Point mutations in a minibinder against peptidyl-tRNA hydrolase

The target was peptidyl-tRNA hydrolase from Culicinae.

Target sequence: MSSTSAAAKLVQYVVVNGEIAKSWPKGAVIAQCCHAVSAVSHLYSSDPDTVEYFKDLDNMHKVVLEAPDVGKLNSLGEVLQQNDIKHKVWIEQPENIPTCIALKPYRKEDVHKYVKKFKLLS

Starting binder sequence: GNYTVEVRYDYNSGYYLYYVYDGNGELYEVVSLDPDDDDSYEEAKAALQALVDEGLLSSFTLKR

Here is the predicted structure of the unmutated complex.
Amino acid sequence: MSSTSAAAKLVQYVVVNGEIAKSWPKGAVIAQCCHAVSAVSHLYSSDPDTVEYFKDLDNMHKVVLEAPDVGKLNSLGEVLQQNDIKHKVWIEQPENIPTCIALKPYRKEDVHKYVKKFKLLS
Amino acid sequence: GNYTVEVRYDYNSGYYLYYVYDGNGELYEVVSLDPDDDDSYEEAKAALQALVDEGLLSSFTLKR
């Protein structure tokens, strides 16, 4: 049985389009992340990792990263799809642009290789 | 160098965050270190070493 320190084993990655992070109002950028997280969590609500992640509502750890531009974000989406990594790409309207990608909760070790090249959004 | 560094562990992300302050005490840069990634360690080391090489920071110590 996992200990309290095991709460860090499941994490939700969010990768933000760095172009919008630099140019959109902070609230708008935050809303994009909220959209993607809500959507992916609902879409995969029956996934065992999602179920386990939500058992401890005070420790739903997230890592928010930045892709330098939309091209790098799109390339990530393609790699995730090719490798059957469960995620949601948020497309914002009316601009019709990808603003971020949220993964469902995963063990860090299972997905780290796909996201490790991106830096924390700052 | 009169820049300073303060380290904090961010339990939400699992990263060590190195807050670099300039001589006026204003936040200059945040260097993140993912302890589960050897490349991250080397990148954080390079970033802080660059500040030492520029004469801004005297020294630093990284967590592992």

Every structure and change in binding described here was predicted by computation rather than observed.

1. Ser32Asp: predicted binding held about steady versus the starting design. Ser32, on the binder's third strand, had rested against target Leu120. Aspartate kept that contact, hydrogen-bonded to the leucine's backbone and formed a salt bridge with target Lys119. The cost of stripping water from a carboxylate may have cancelled these gains, and the starting design remained the current lead.

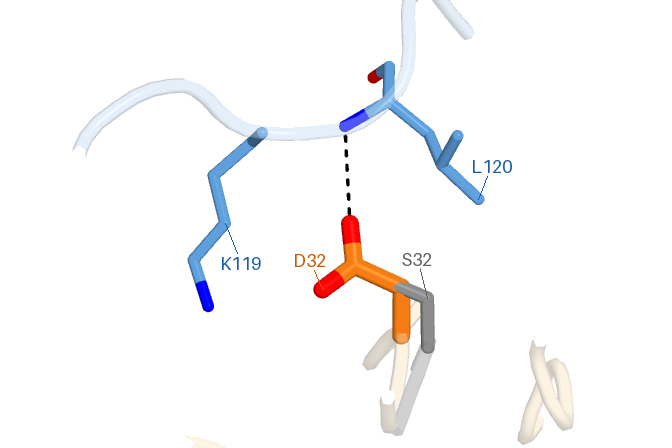
Ser32Asp beside target Lys119 and Leu120, with the old side chain gray, the new one orange and target residues blue. Each close-up shows one of several predicted models, with close polar atoms joined by dashes; the discussion ignores those that don't recur across predictions.

2. The predicted affinity of the Ser32Thr mutant came out behind that of the current lead. Serine had touched target Leu120, but with threonine the binder could not be placed reliably. Since aspartate had been tolerated, the trouble was perhaps branching next to the backbone rather than size alone.

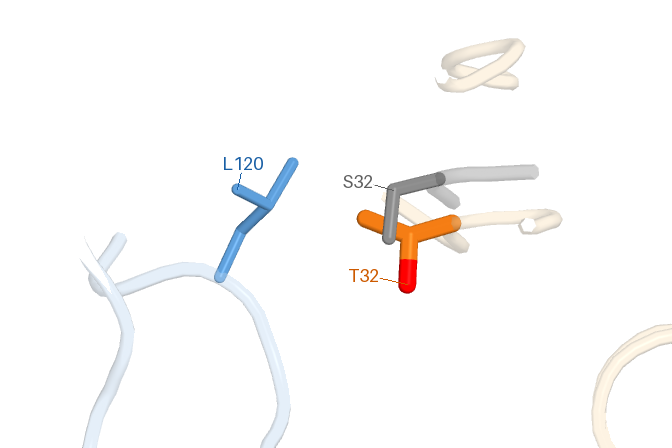
Ser32Thr beside target Leu120.

3. Asp37Phe was a predicted improvement on this target. The aspartate, in the binder loop after the third strand, had touched and hydrogen-bonded to target His112. Phenylalanine gave up that bond but lay against target Lys108, Glu109 and His112, suggesting that this polar helix offered a ring useful packing surface. Binder Ser13 and Leu17 also gained contacts with target Val63 and Leu120, respectively, and binder Asp39 took up a hydrogen bond to His112. This mutant became the current lead.

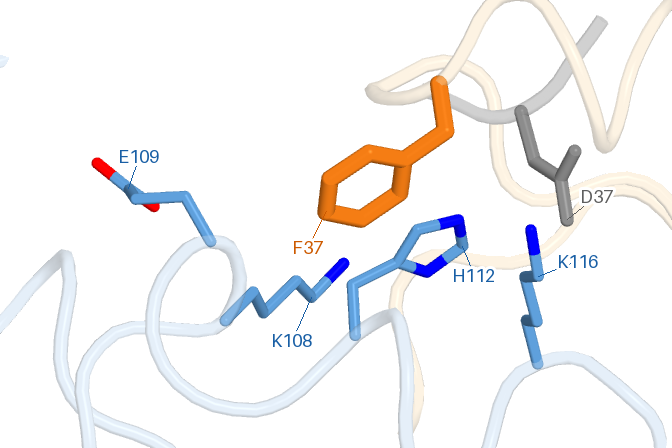
Asp37Phe with target Lys108, Glu109, His112 and Lys116.

4. With Phe37Leu, the complex was predicted to form much less readily than with the current lead. The ring had spanned target Lys108, Glu109 and His112, whereas leucine yielded no dependable arrangement. Hydrophobicity alone apparently could not replace a broad, flat face.

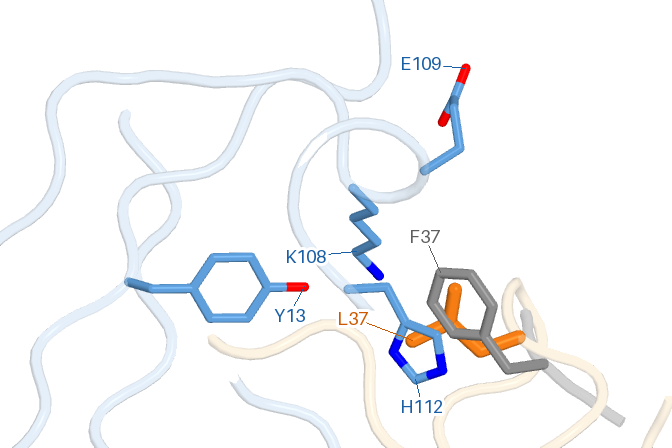
Phe37Leu with target Tyr13, Lys108, Glu109 and His112.

5. The Asp36Asn mutant was expected to bind far less avidly than the current lead. Binder Asp36, in the same loop, had formed a salt bridge with target Lys108, and the mutant's position on the target was uncertain. Asparagine has nearly the same shape without the charge, so the ion pair probably mattered.

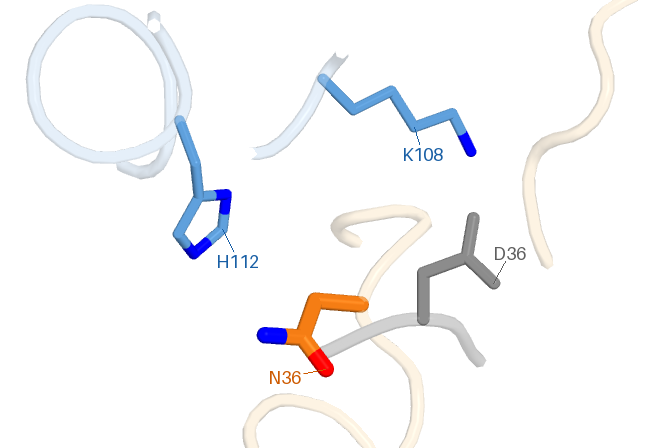
Asp36Asn laid onto the earlier design's pose, near target Lys108 and His112.

6. Phe37Ile: predicted binding deteriorated sharply versus the current lead. No trustworthy complex emerged to show what replaced the ring's packing on the target helix. Like leucine, isoleucine is branched and aliphatic, and it may have fitted that surface poorly.

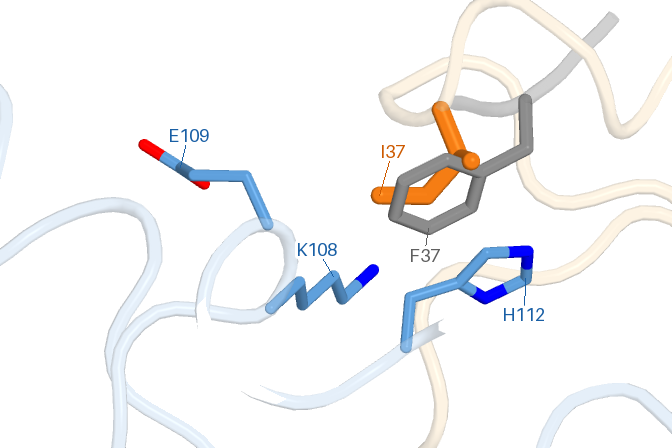
Phe37Ile with target Lys108, Glu109 and His112.

7. The computed affinity of the Leu17Tyr mutant fell far behind that of the current lead. Leu17, on the binder's second strand, had made a hydrophobic contact with target Leu120. The longer, more polar tyrosine may not have fitted there, though the mutant's placement was too doubtful to tell.

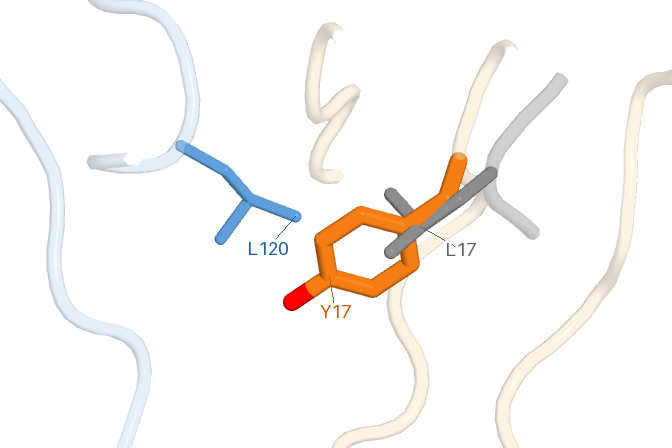
Leu17Tyr superimposed on the earlier design's pose, beside target Leu120.

8. Phe37Met was a predicted impairment relative to the current lead. Methionine still touched target Lys108 and His112 but missed Glu109. Binder Leu17 lost target Leu120, binder Asp39 lost its salt bridge to target Lys116, and binder Asn12 now bonded to the backbone of target Lys62 through its own backbone instead of its side chain. A flexible chain perhaps imitated the ring better than the branched ones had, but only in part.

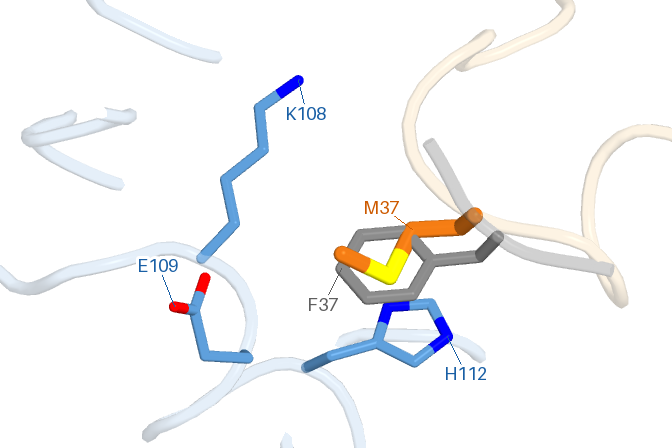
Phe37Met with target Lys108, Glu109 and His112.

9. With Ser13Lys, the modelled complex formed far less readily than the current lead's. The small serine, in the binder loop between the first two strands, had sat against target Val63. Lysine left the binding geometry unresolved, and a long, charged side chain plausibly suited this hydrophobic spot poorly.

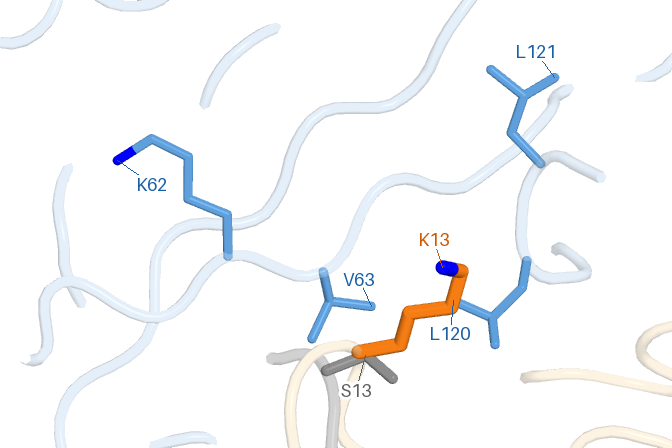
Ser13Lys laid onto the earlier design's pose, near target Lys62, Val63, Leu120 and Leu121.

10. The Tyr15Glu mutant was expected to bind much less avidly than the current lead. Tyr15, on the binder's second strand, had covered target Val63 and Leu120. Glutamate gave no convincing complex, presumably because it offered a charge to nonpolar side chains that had been shielded by a ring.

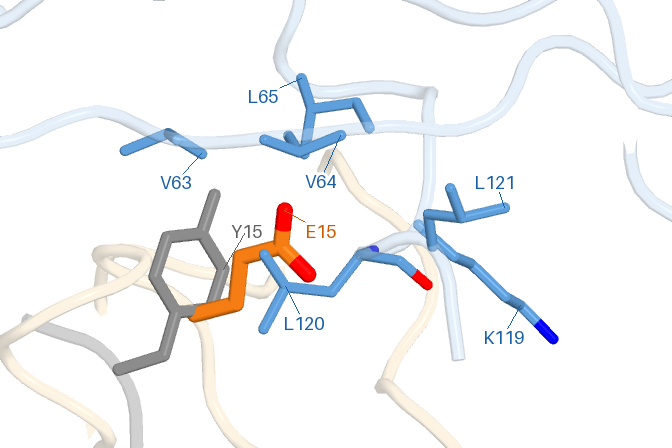
Tyr15Glu superimposed on the earlier design's pose, with target residues including Val63, Leu65 and Leu120.

11. Tyr15Trp: computed binding dropped steeply versus the current lead. The mutant could not be positioned with any certainty, so the fate of the contacts with target Val63 and Leu120 was unknown. Aromatic character seemed insufficient, and the larger indole may have been too bulky.

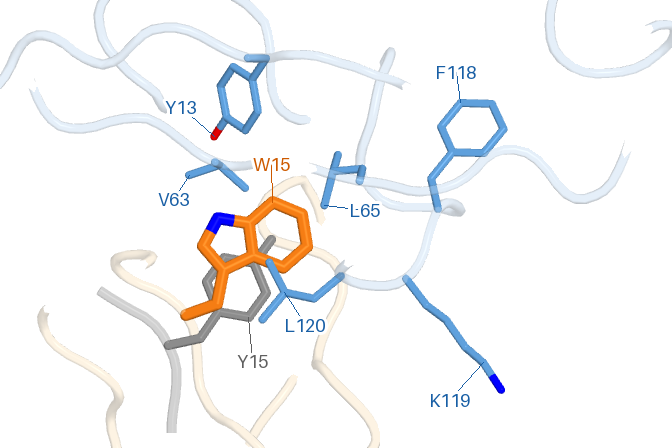
Tyr15Trp laid onto the earlier design's pose, with target residues including Val63, Leu65, Phe118 and Leu120.

12. The predicted affinity of the Asp34Glu mutant, set against the current lead, came out far behind. Asp34, in the binder loop after the third strand, had shared target Lys108 with binder Asp36. Glutamate preserved the charge yet gave no reliable binding mode, suggesting that the salt bridge or the loop's shape depended on the shorter side chain.

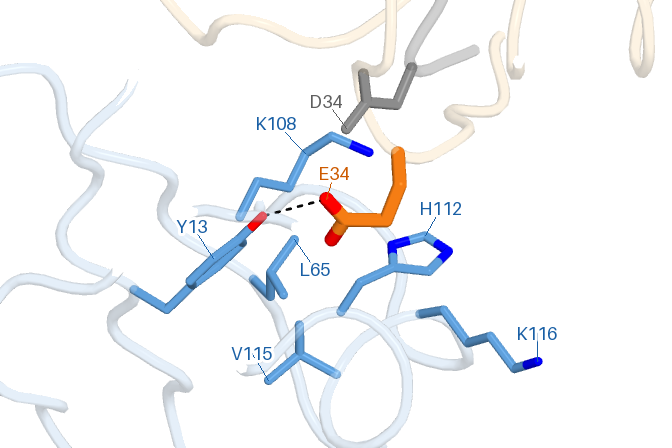
Asp34Glu with target residues including Lys108, His112 and Lys116.

13. Val30Tyr was a large predicted improvement over the current lead. Valine, on the binder's third strand, had made no lasting contact with the target. Tyrosine lay along target Lys119, Leu120 and Ser122, hydrogen-bonding to the backbone of the latter two, while its own backbone bonded to Lys119. Binder Tyr15 also reached target Leu65, and target Ser122 gained packing from binder Leu17 and a hydrogen bond from binder Tyr19. The ring's reach and its hydroxyl probably helped secure the target's C-terminal segment. This mutant, retaining Phe37, became the current lead.

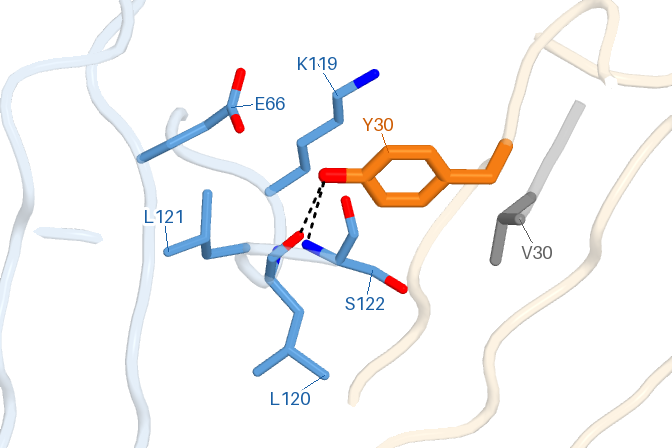
Val30Tyr with target Glu66, Lys119, Leu120, Leu121 and Ser122.

14. With Tyr15Leu, the complex was predicted to form far less readily than with the current lead. Tyrosine had by now spanned target Val63, Leu65 and Leu120, whereas leucine produced no well-defined complex. Together with glutamate and tryptophan, this suggested that the patch favored tyrosine's particular size and shape.

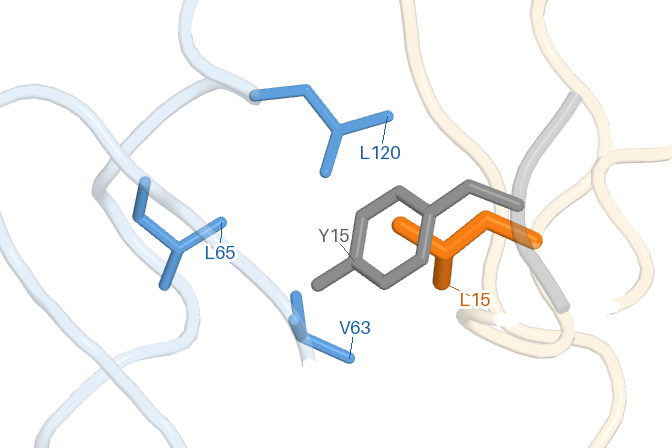
Tyr15Leu with target Val63, Leu65 and Leu120.

15. The Ser13Tyr mutant was expected to bind far more weakly than the current lead. Serine had touched target Val63, and tyrosine, like lysine, left the binder's placement in doubt. Two chemically different large residues had now fared alike, pointing to limited room or a loop conformation that favored serine.

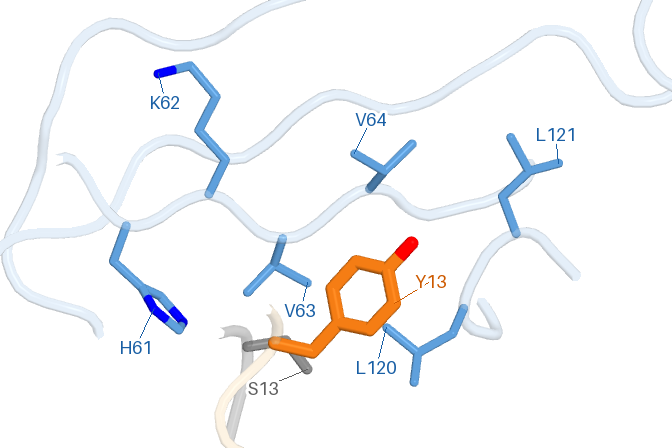
Ser13Tyr with target residues including His61, Lys62, Val63 and Leu120.

16. Asn12Glu: predicted binding improved over the current lead. At this binder loop position, both residues made backbone and side-chain hydrogen bonds to target His61 and bonded to the backbone of target Lys62. The only new contact was between binder Asp10 and target Leu120. A carboxylate may have strengthened the existing bonds, but the contacts did not clearly explain the gain. The mutant became the current lead.

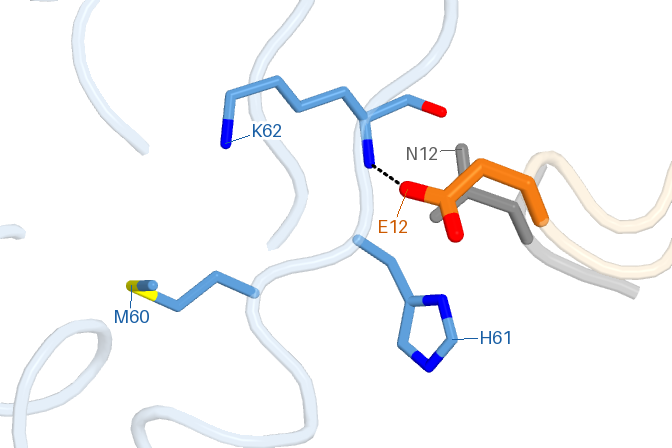
Asn12Glu with target Met60, His61 and Lys62.

17. The computed affinity of the Phe37His mutant came out far behind that of the current lead. Histidine stayed against target Lys108 and His112 but lost Glu109. Methionine had lost the same contact with a milder penalty, so that loss was probably only part of the reason. The smaller, polar ring may also have been costlier to bury.

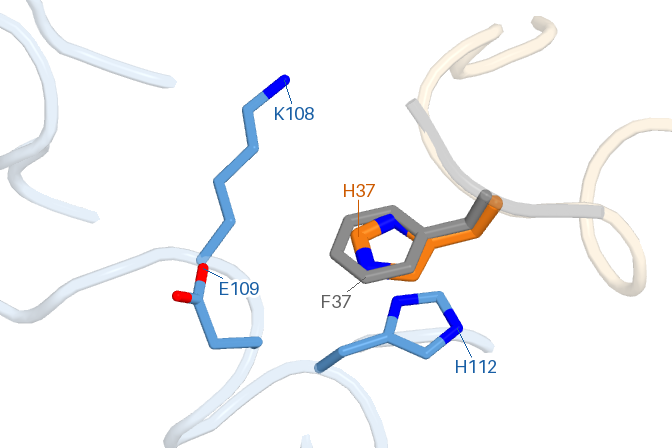
Phe37His with target Lys108, Glu109 and His112.

The best design overall was mutant 16, which carried Asn12Glu, Val30Tyr and Asp37Phe. It was predicted to bind far better than the starting design, and its interface was modelled with confidence.

Final binder sequence: GNYTVEVRYDYESGYYLYYVYDGNGELYEYVSLDPDFDDSYEEAKAALQALVDEGLLSSFTLKR

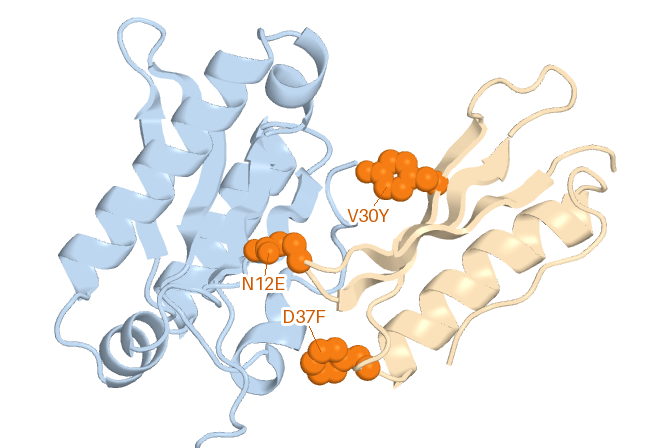
The final complex, with the target pale blue, the binder pale orange and the side chains that differ from the start as orange spheres.

The predictions favored a binder that combined well-fitted aromatic rings with precisely placed acids. Tyrosine at binder position 30 gave the largest gain, engaging the target's C-terminal segment and, in the final model, also hydrogen-bonding to target Glu66. Binder Tyr15 covered the target's hydrophobic Val63, Leu65 and Leu120, with binder Leu17 alongside. Against the target helix, the preferred binder residues were phenylalanine at 37 and aspartates at 34 and 36, both paired with target Lys108. Glutamate was favored over asparagine at binder position 12, beside target His61.

The predictions argued against large residues at binder position 13, tyrosine at 17 and threonine at 32, where serine and aspartate served about equally. They also disfavored lengthening Asp34, neutralizing Asp36, exchanging Tyr15 for glutamate, leucine or tryptophan, and replacing Phe37 with an aliphatic residue or histidine. At these binder positions, even conservative mutations could carry a large predicted cost.